# A minibinder against a Methanomicrobiales polymerase beta nucleotidyltransferase domain-containing protein

Target sequence, possibly a single domain of the protein: MRESQHLLNNIQQNENPGRQFLDEETPTADGNTPPGNPHPWDFLDAYGSLFRRSSLILLVLLGRDYTRKFHVRELSRIVHRDVSLVSKNLKDLGAMDLVTREDVGNLAFYQANMENVLLRQMKISFTVLELQPLIRDLQGMTTSVILYGSCARGEDTPASDIDLYIETLDKEPIPEILHMHQNTLARELSPIVNTPDETYRLKTEDAPFFDNIQQGIVLIG

Starting binder, 64 residues: MPYRYTVTETPLRDPDGSTSYQYEMVGEETGLTAYYYKRAETPEERAAARREAQRRADRLAARR

Predicted complex (target, then binder):
């Protein structure tokens, strides 16, 4: 009577087809469970709630305005979500050390934890995601695009410019592309558009500025 | 003496029909070309945008 079990497609979502994907067996009753080998994804067990849209929205908001402390009801109004959902998301983010909590009387306030390198890296990723439509339109007409400044360090605020260094053989089409994308962004683009020869001149004539740009994040090139 | 930047204002039509201005800031010595875009519907907003473009050009001029 063992044909009542169905082991097809172990409920685990293994995204590596061709690896030891077994049509499995019931675990044996003899207790010979081999010592577990860690999977490359086991670290995610502590971060299961991190990539929910509701959690990411709070991280974008809190991470960008990281000097502010927010009451839970204020956050609920801003993101248009039920207070209990927002409170649960904030508790989970606090358990990951991405936000800090301060109690003032009966009120709980939350703030981004800028001491956590993970938060700063996520802030950079949010900026890169925000820029994807612009990056796509610049692809194939630029030799290099570098994100630099506070956005490239994960230190950006709502008032920060988005600093871009754009290298191109042909400057003519670039300003219209920048204009169109500026209209969809909440923050101001601060683009510099130079040819490779002008980049070489910058390197020789303003090495500190050139070096600052070169420590940024290459988006194209 | 500061480097010289030429600031050029160009009116633009936004996709929704609004008016914006492009400010191109070109370093006469370096060729460095920077941009600043600002939606401005009134003469007061346009004047503020021009002042901001000039402040950005002045910051670029002082970078050396």

The site centers on a target strand, Leu189 to Asn194, which pairs with the binder's third strand through the backbones of binder Thr33 and Tyr35. On one side lies a target helix carrying Pro175, Leu178, His179 and Asn183, and on the other a largely helical stretch from Glu198 to Phe209. All structures and outcomes here are computed predictions, with no measured affinities behind them.

Each design alters the parent, meaning the best design up to that point.

## The paired strand and its flanks

Tyr35Leu replaces a third-strand ring that rests against target Pro175, Pro191 and Val193. The design scores far below the parent. Leucine keeps those partners and the backbone pairing, but binder Asp14 loses its hydrogen bond to target Asn183, and binder Tyr37 leaves target Gln182. New contacts from binder Tyr3 to target Glu205 and binder Leu32 to target Leu202 do not compensate. Leucine probably fills the space between the target's helix and strand less well than a broad, flat ring.

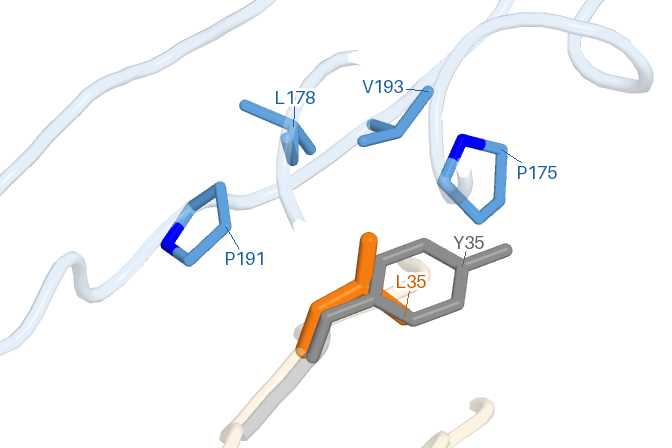
Tyr35Leu, with the old side chain in gray, the new one in orange, and target Pro175, Leu178, Pro191 and Val193 in blue. In every panel, a dashed line is a polar contact in that particular model; the discussion ignores those that don't recur across predictions.

Arg13Tyr changes a first-strand residue that only grazes target His179. The calculation disfavors it. Tyrosine finds no lasting partner, while binder Pro15 loses target Met180 and binder Tyr37 loses target Gln182. The cost may be indirect, through a shift in how the binder's sheet meets the helix.

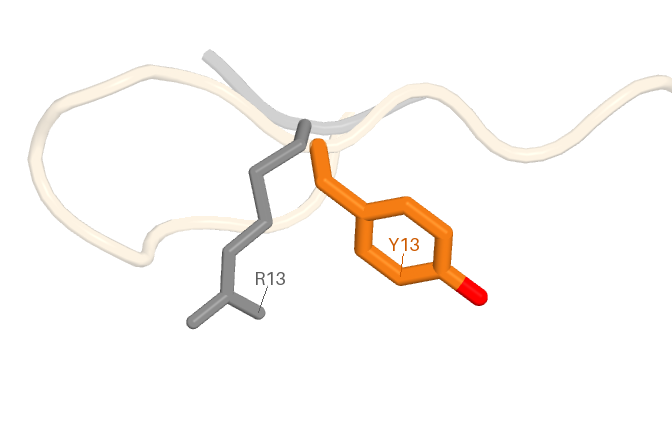
Arg13Tyr, with no target residue near enough to be drawn.

Tyr3Phe+Leu12Val alters a loop tyrosine with no stable target contact and a first-strand leucine lying against target His179. This design scores above the parent, and both changes are carried forward. Phe3 now meets target Asp206, and Val12 keeps His179. Binder Leu32 and Leu60 gain contacts with target Leu202 and Phe209, respectively, while binder Lys38 and Arg56 lose their salt bridges to target Glu188 and binder Tyr37 leaves Gln182. Better nonpolar packing on the Phe209 flank may explain the gain, but neither change can be credited alone.

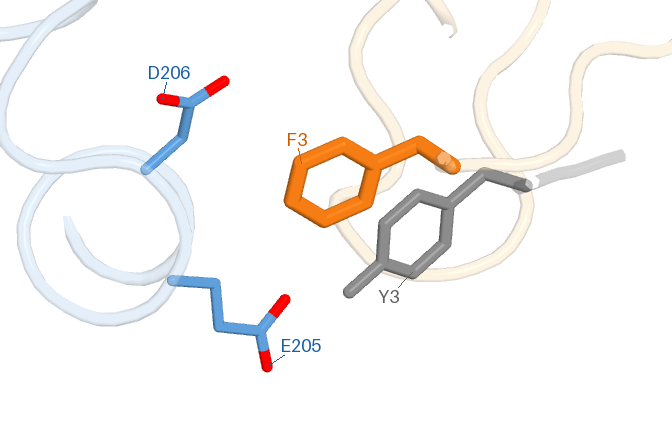
Tyr3Phe beside target Glu205 and Asp206.

Tyr37Phe removes a third-strand hydroxyl that hydrogen-bonds to the backbone of target Pro175, keeping the ring that touches Leu178 and His179. The design is strongly favored by the calculation and becomes the parent. Phenylalanine lies against all three residues, and its backbone hydrogen-bonds to target Glu188. A buried hydroxyl must repay the cost of leaving water, and this one may have failed to do so, or may have crowded the helix.

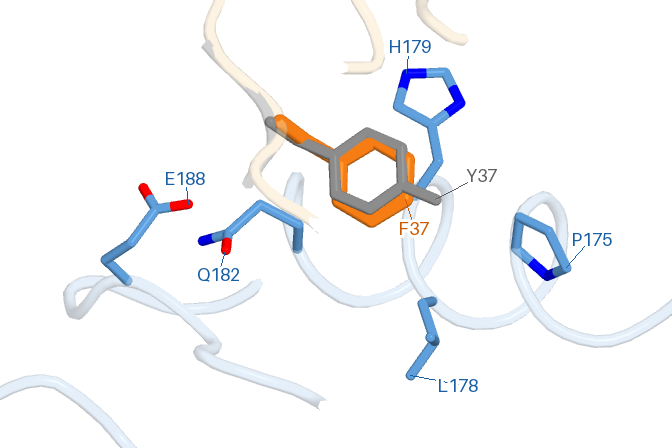
Tyr37Phe among target Pro175, Leu178, His179, Gln182 and Glu188.

## The rim of the site

Arg56Leu replaces a residue of the binder's helix that forms a salt bridge with target Asp161. It scores below the parent. Leucine makes no persistent contact with the target, which suggests that this acidic spot calls for arginine's reach and positive charge.

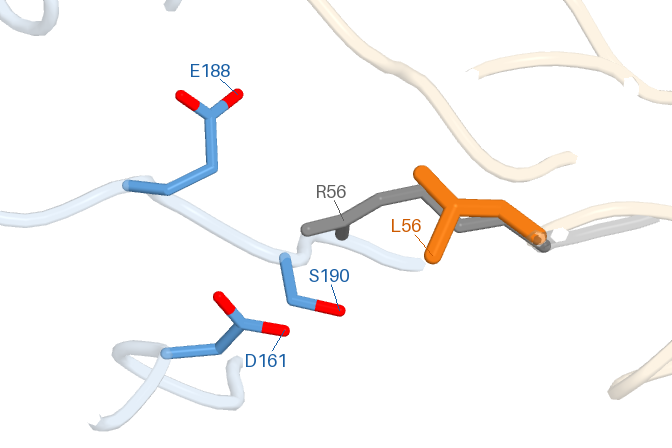
Arg56Leu near target Asp161, Glu188 and Ser190.

Thr30Asp puts a negative charge on a binder loop residue whose backbone hydrogen-bonds to target Arg201. The result is about level with the parent, so threonine stays. The backbone bond persists, and binder Arg64 gains packing and a salt bridge with target Asp206. Aspartate itself forms no salt bridge, and the new pair elsewhere may be too exposed to matter.

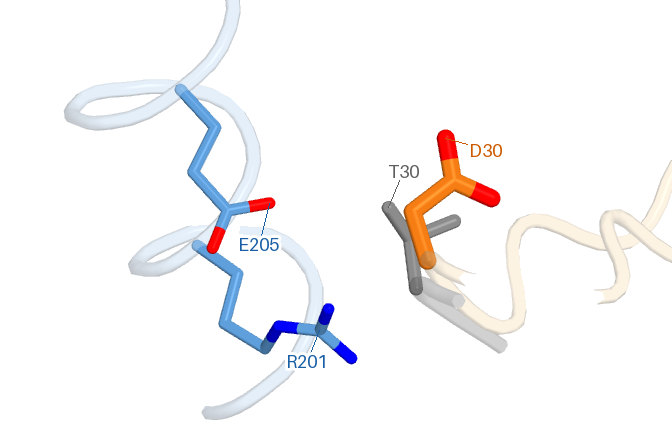
Thr30Asp beside target Arg201 and Glu205.

Ser20Arg lengthens a second-strand residue that just brushes target His179. The calculation disfavors the design. Arginine lies against His179 and hydrogen-bonds to target Asn183, which also gains a bond from binder Arg39. However, binder Asp14 loses its own bond to Asn183, and binder Phe37 comes away from target Pro175. The added contacts appear to displace more useful ones.

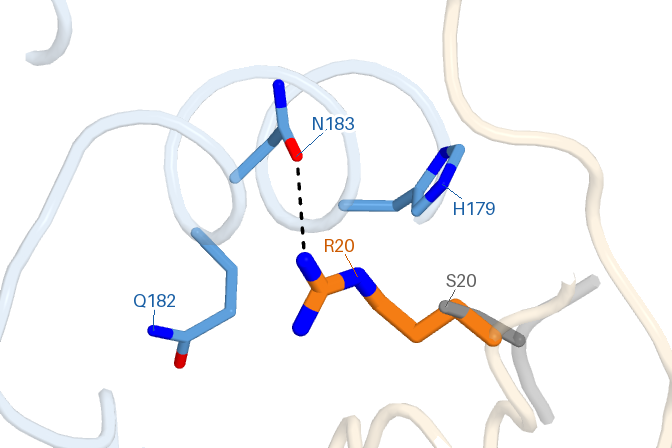
Ser20Arg facing target His179, Gln182 and Asn183.

Asp14Asn neutralizes a first-strand residue that hydrogen-bonds to target His179 and Asn183 and also rests on the latter. It scores much like the parent and is not kept. Asparagine bonds to the same partners, so the charge seems dispensable.

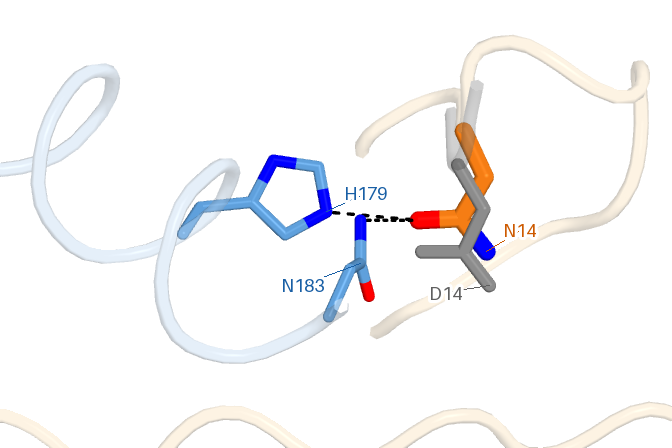
Asp14Asn with target His179 and Asn183.

## Around target Leu202 and Phe209

Arg63Ile changes a residue near the binder's C terminus that leans on target Phe209. The calculation shows no real preference, and arginine remains. Isoleucine touches the same ring, presumably supplying nonpolar surface much as arginine's carbon chain does.

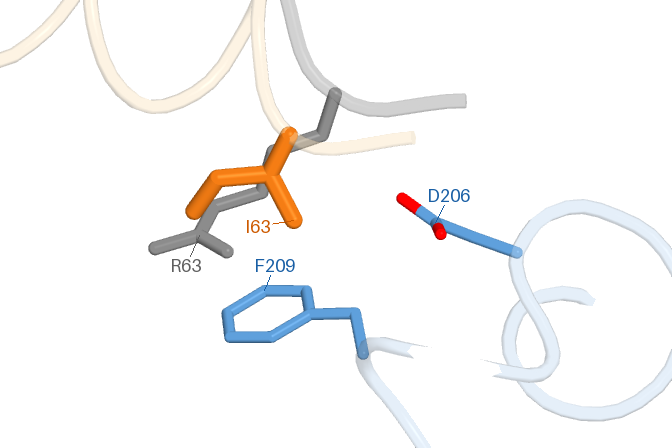
Arg63Ile near target Asp206 and Phe209.

Leu32Asn puts a polar amide in place of a third-strand leucine that contacts target Ile192. The design scores above the parent and takes its place. Asparagine gives up Ile192, hydrogen-bonds to target Asn194 and sits against target Leu202. This patch mixes polar and nonpolar groups, and a short amide with a partner in reach probably matches it better than a plain hydrocarbon.

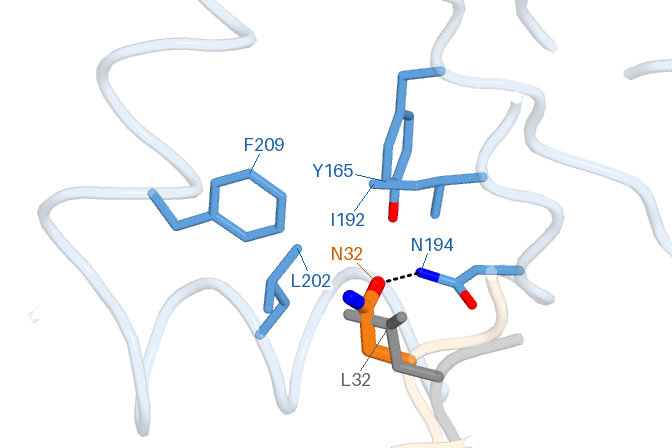
Leu32Asn among target Tyr165, Ile192, Asn194, Leu202 and Phe209.

## The helices on either side of the strand

Phe37Asn+Arg63Leu replaces both the binder ring that covers target Pro175, Leu178 and His179 and the arginine on target Phe209. The pair scores about even with the parent and is not adopted. Asn37 hydrogen-bonds to His179, as does the backbone of binder Arg13, while Leu63 has no consistent partner. Polar bonds may make up for the lost packing, although the two changes cannot be separated. A ring at position 37 thus looks optional, and the earlier gain there may owe most to removing tyrosine's hydroxyl.

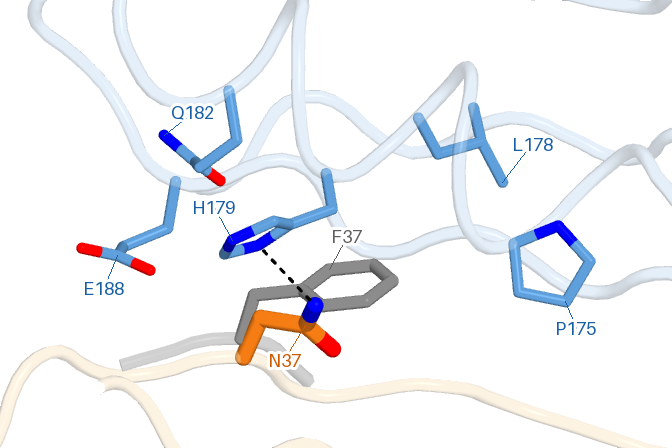
Phe37Asn among target Pro175, Leu178, His179, Gln182 and Glu188.

Glu29Arg reverses the charge of a binder loop residue that, in this parent, hardly reaches target Arg201. The outcome is essentially unchanged, and glutamate stays. Arginine makes a backbone hydrogen bond to Arg201 and lies against target Glu205, forming a salt bridge with it. Competition from water and the cost of ordering a long side chain may cancel the benefit.

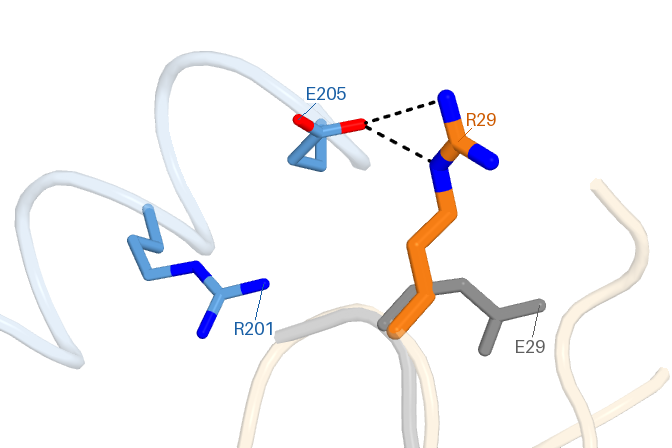
Glu29Arg beside target Arg201 and Glu205.

Tyr35Ala trims to a methyl group the binder side chain that spans target Pro175, Pro191 and Val193. The calculation strongly disfavors it. Alanine retains the backbone pairing and contact with Pro191 but loses Pro175 and Val193, and binder Tyr36 comes off target Glu188. Together with the leucine result, this suggests that strand pairing needs the support of a large side chain here.

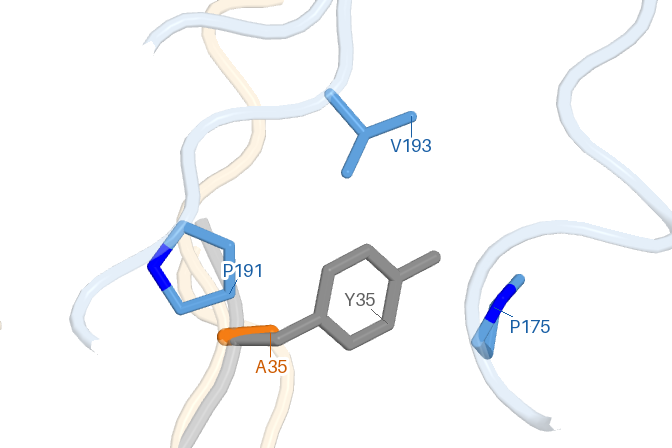
Tyr35Ala facing target Pro175, Pro191 and Val193.

Val12Ile slightly enlarges the first-strand residue touching target His179. It scores on a par with the parent, which keeps valine. Isoleucine makes the same contact, and its extra carbon apparently finds nothing more to cover.

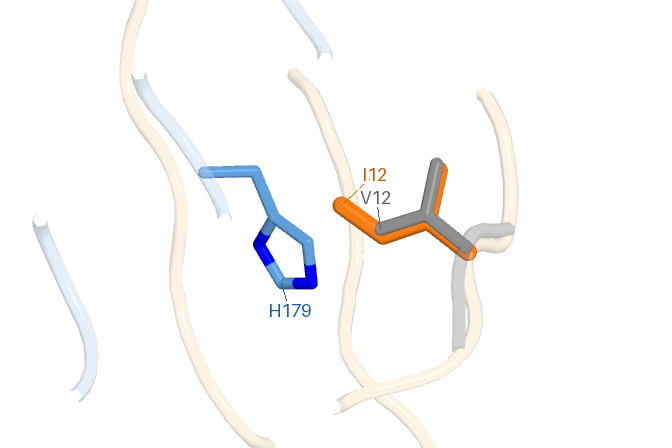
Val12Ile next to target His179.

Asp14Asn returns on the current parent, where binder Asp14 hydrogen-bonds only to target His179. Again the calculation is indifferent, and aspartate is retained. Asparagine bonds to both His179 and Asn183, so the link to Asn183 seems to be worth little by itself.

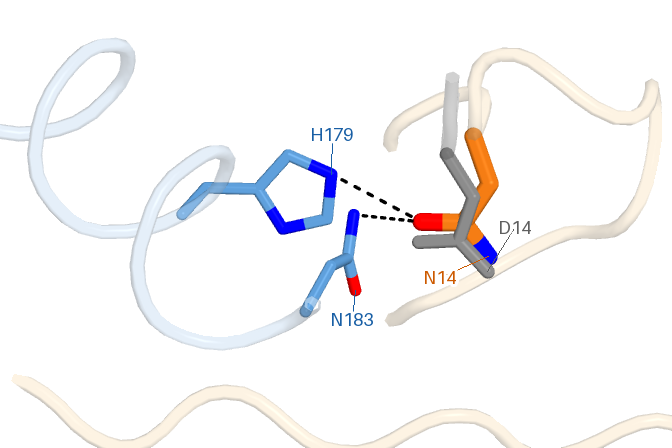
Asp14Asn alongside target His179 and Asn183.

Arg63His substitutes a small aromatic ring for the binder arginine resting on target Phe209. The design roughly ties with the parent and is not carried forward. Histidine preserves the contact, consistent with a tolerant position at the end of the chain.

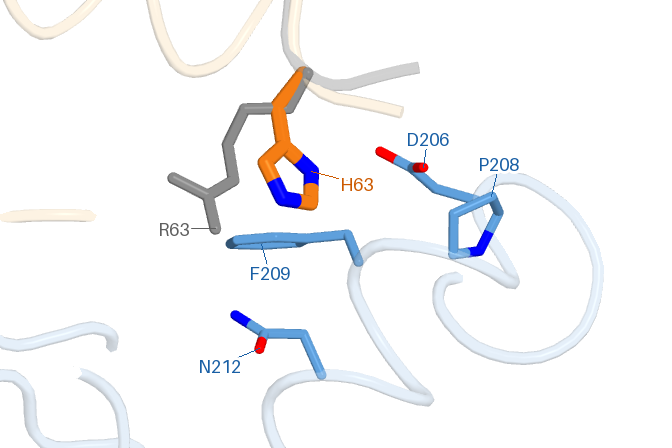
Arg63His near target Asp206, Pro208, Phe209 and Asn212.

## The whole interface

The best design carries Tyr3Phe+Leu12Val+Leu32Asn+Tyr37Phe. It scores far above the starting binder, and its interface is predicted with confidence.

Its sequence: MPFRYTVTETPVRDPDGSTSYQYEMVGEETGNTAYYFKRAETPEERAAARREAQRRADRLAARR

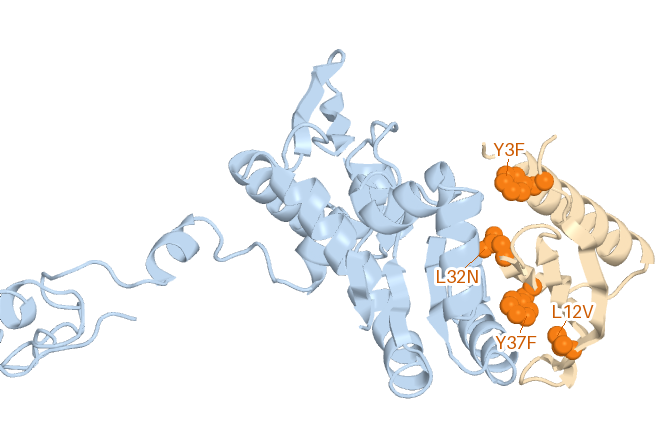
The final complex, with the target in pale blue, the binder in pale orange and the side chains that differ from the start as orange spheres.

The predictions favor a binder strand that pairs with target Pro191 and Val193 through positions 35 and 33, with well-fitted side chains along it. Tyrosine is strongly preferred at 35 over leucine or alanine, though other aromatics are untested. At 37, facing the Pro175 helix, phenylalanine is much preferred to tyrosine, and asparagine may be an alternative. At 32, an amide that reaches target Asn194 is favored over leucine.

Around that core, the predictions favor keeping binder Arg56 opposite target Asp161 and taking Phe3 and Val12 together. Binder position 12 also accepts isoleucine, and positions 14, 29, 30 and 63 tolerate the substitutions tried without gaining from them. The changes to avoid are shrinking residue 35, restoring the hydroxyl at 37, trading Arg56 for leucine, and placing tyrosine at 13 or arginine at 20. Extra hydrogen bonds or salt bridges at the rim do not by themselves improve predicted binding.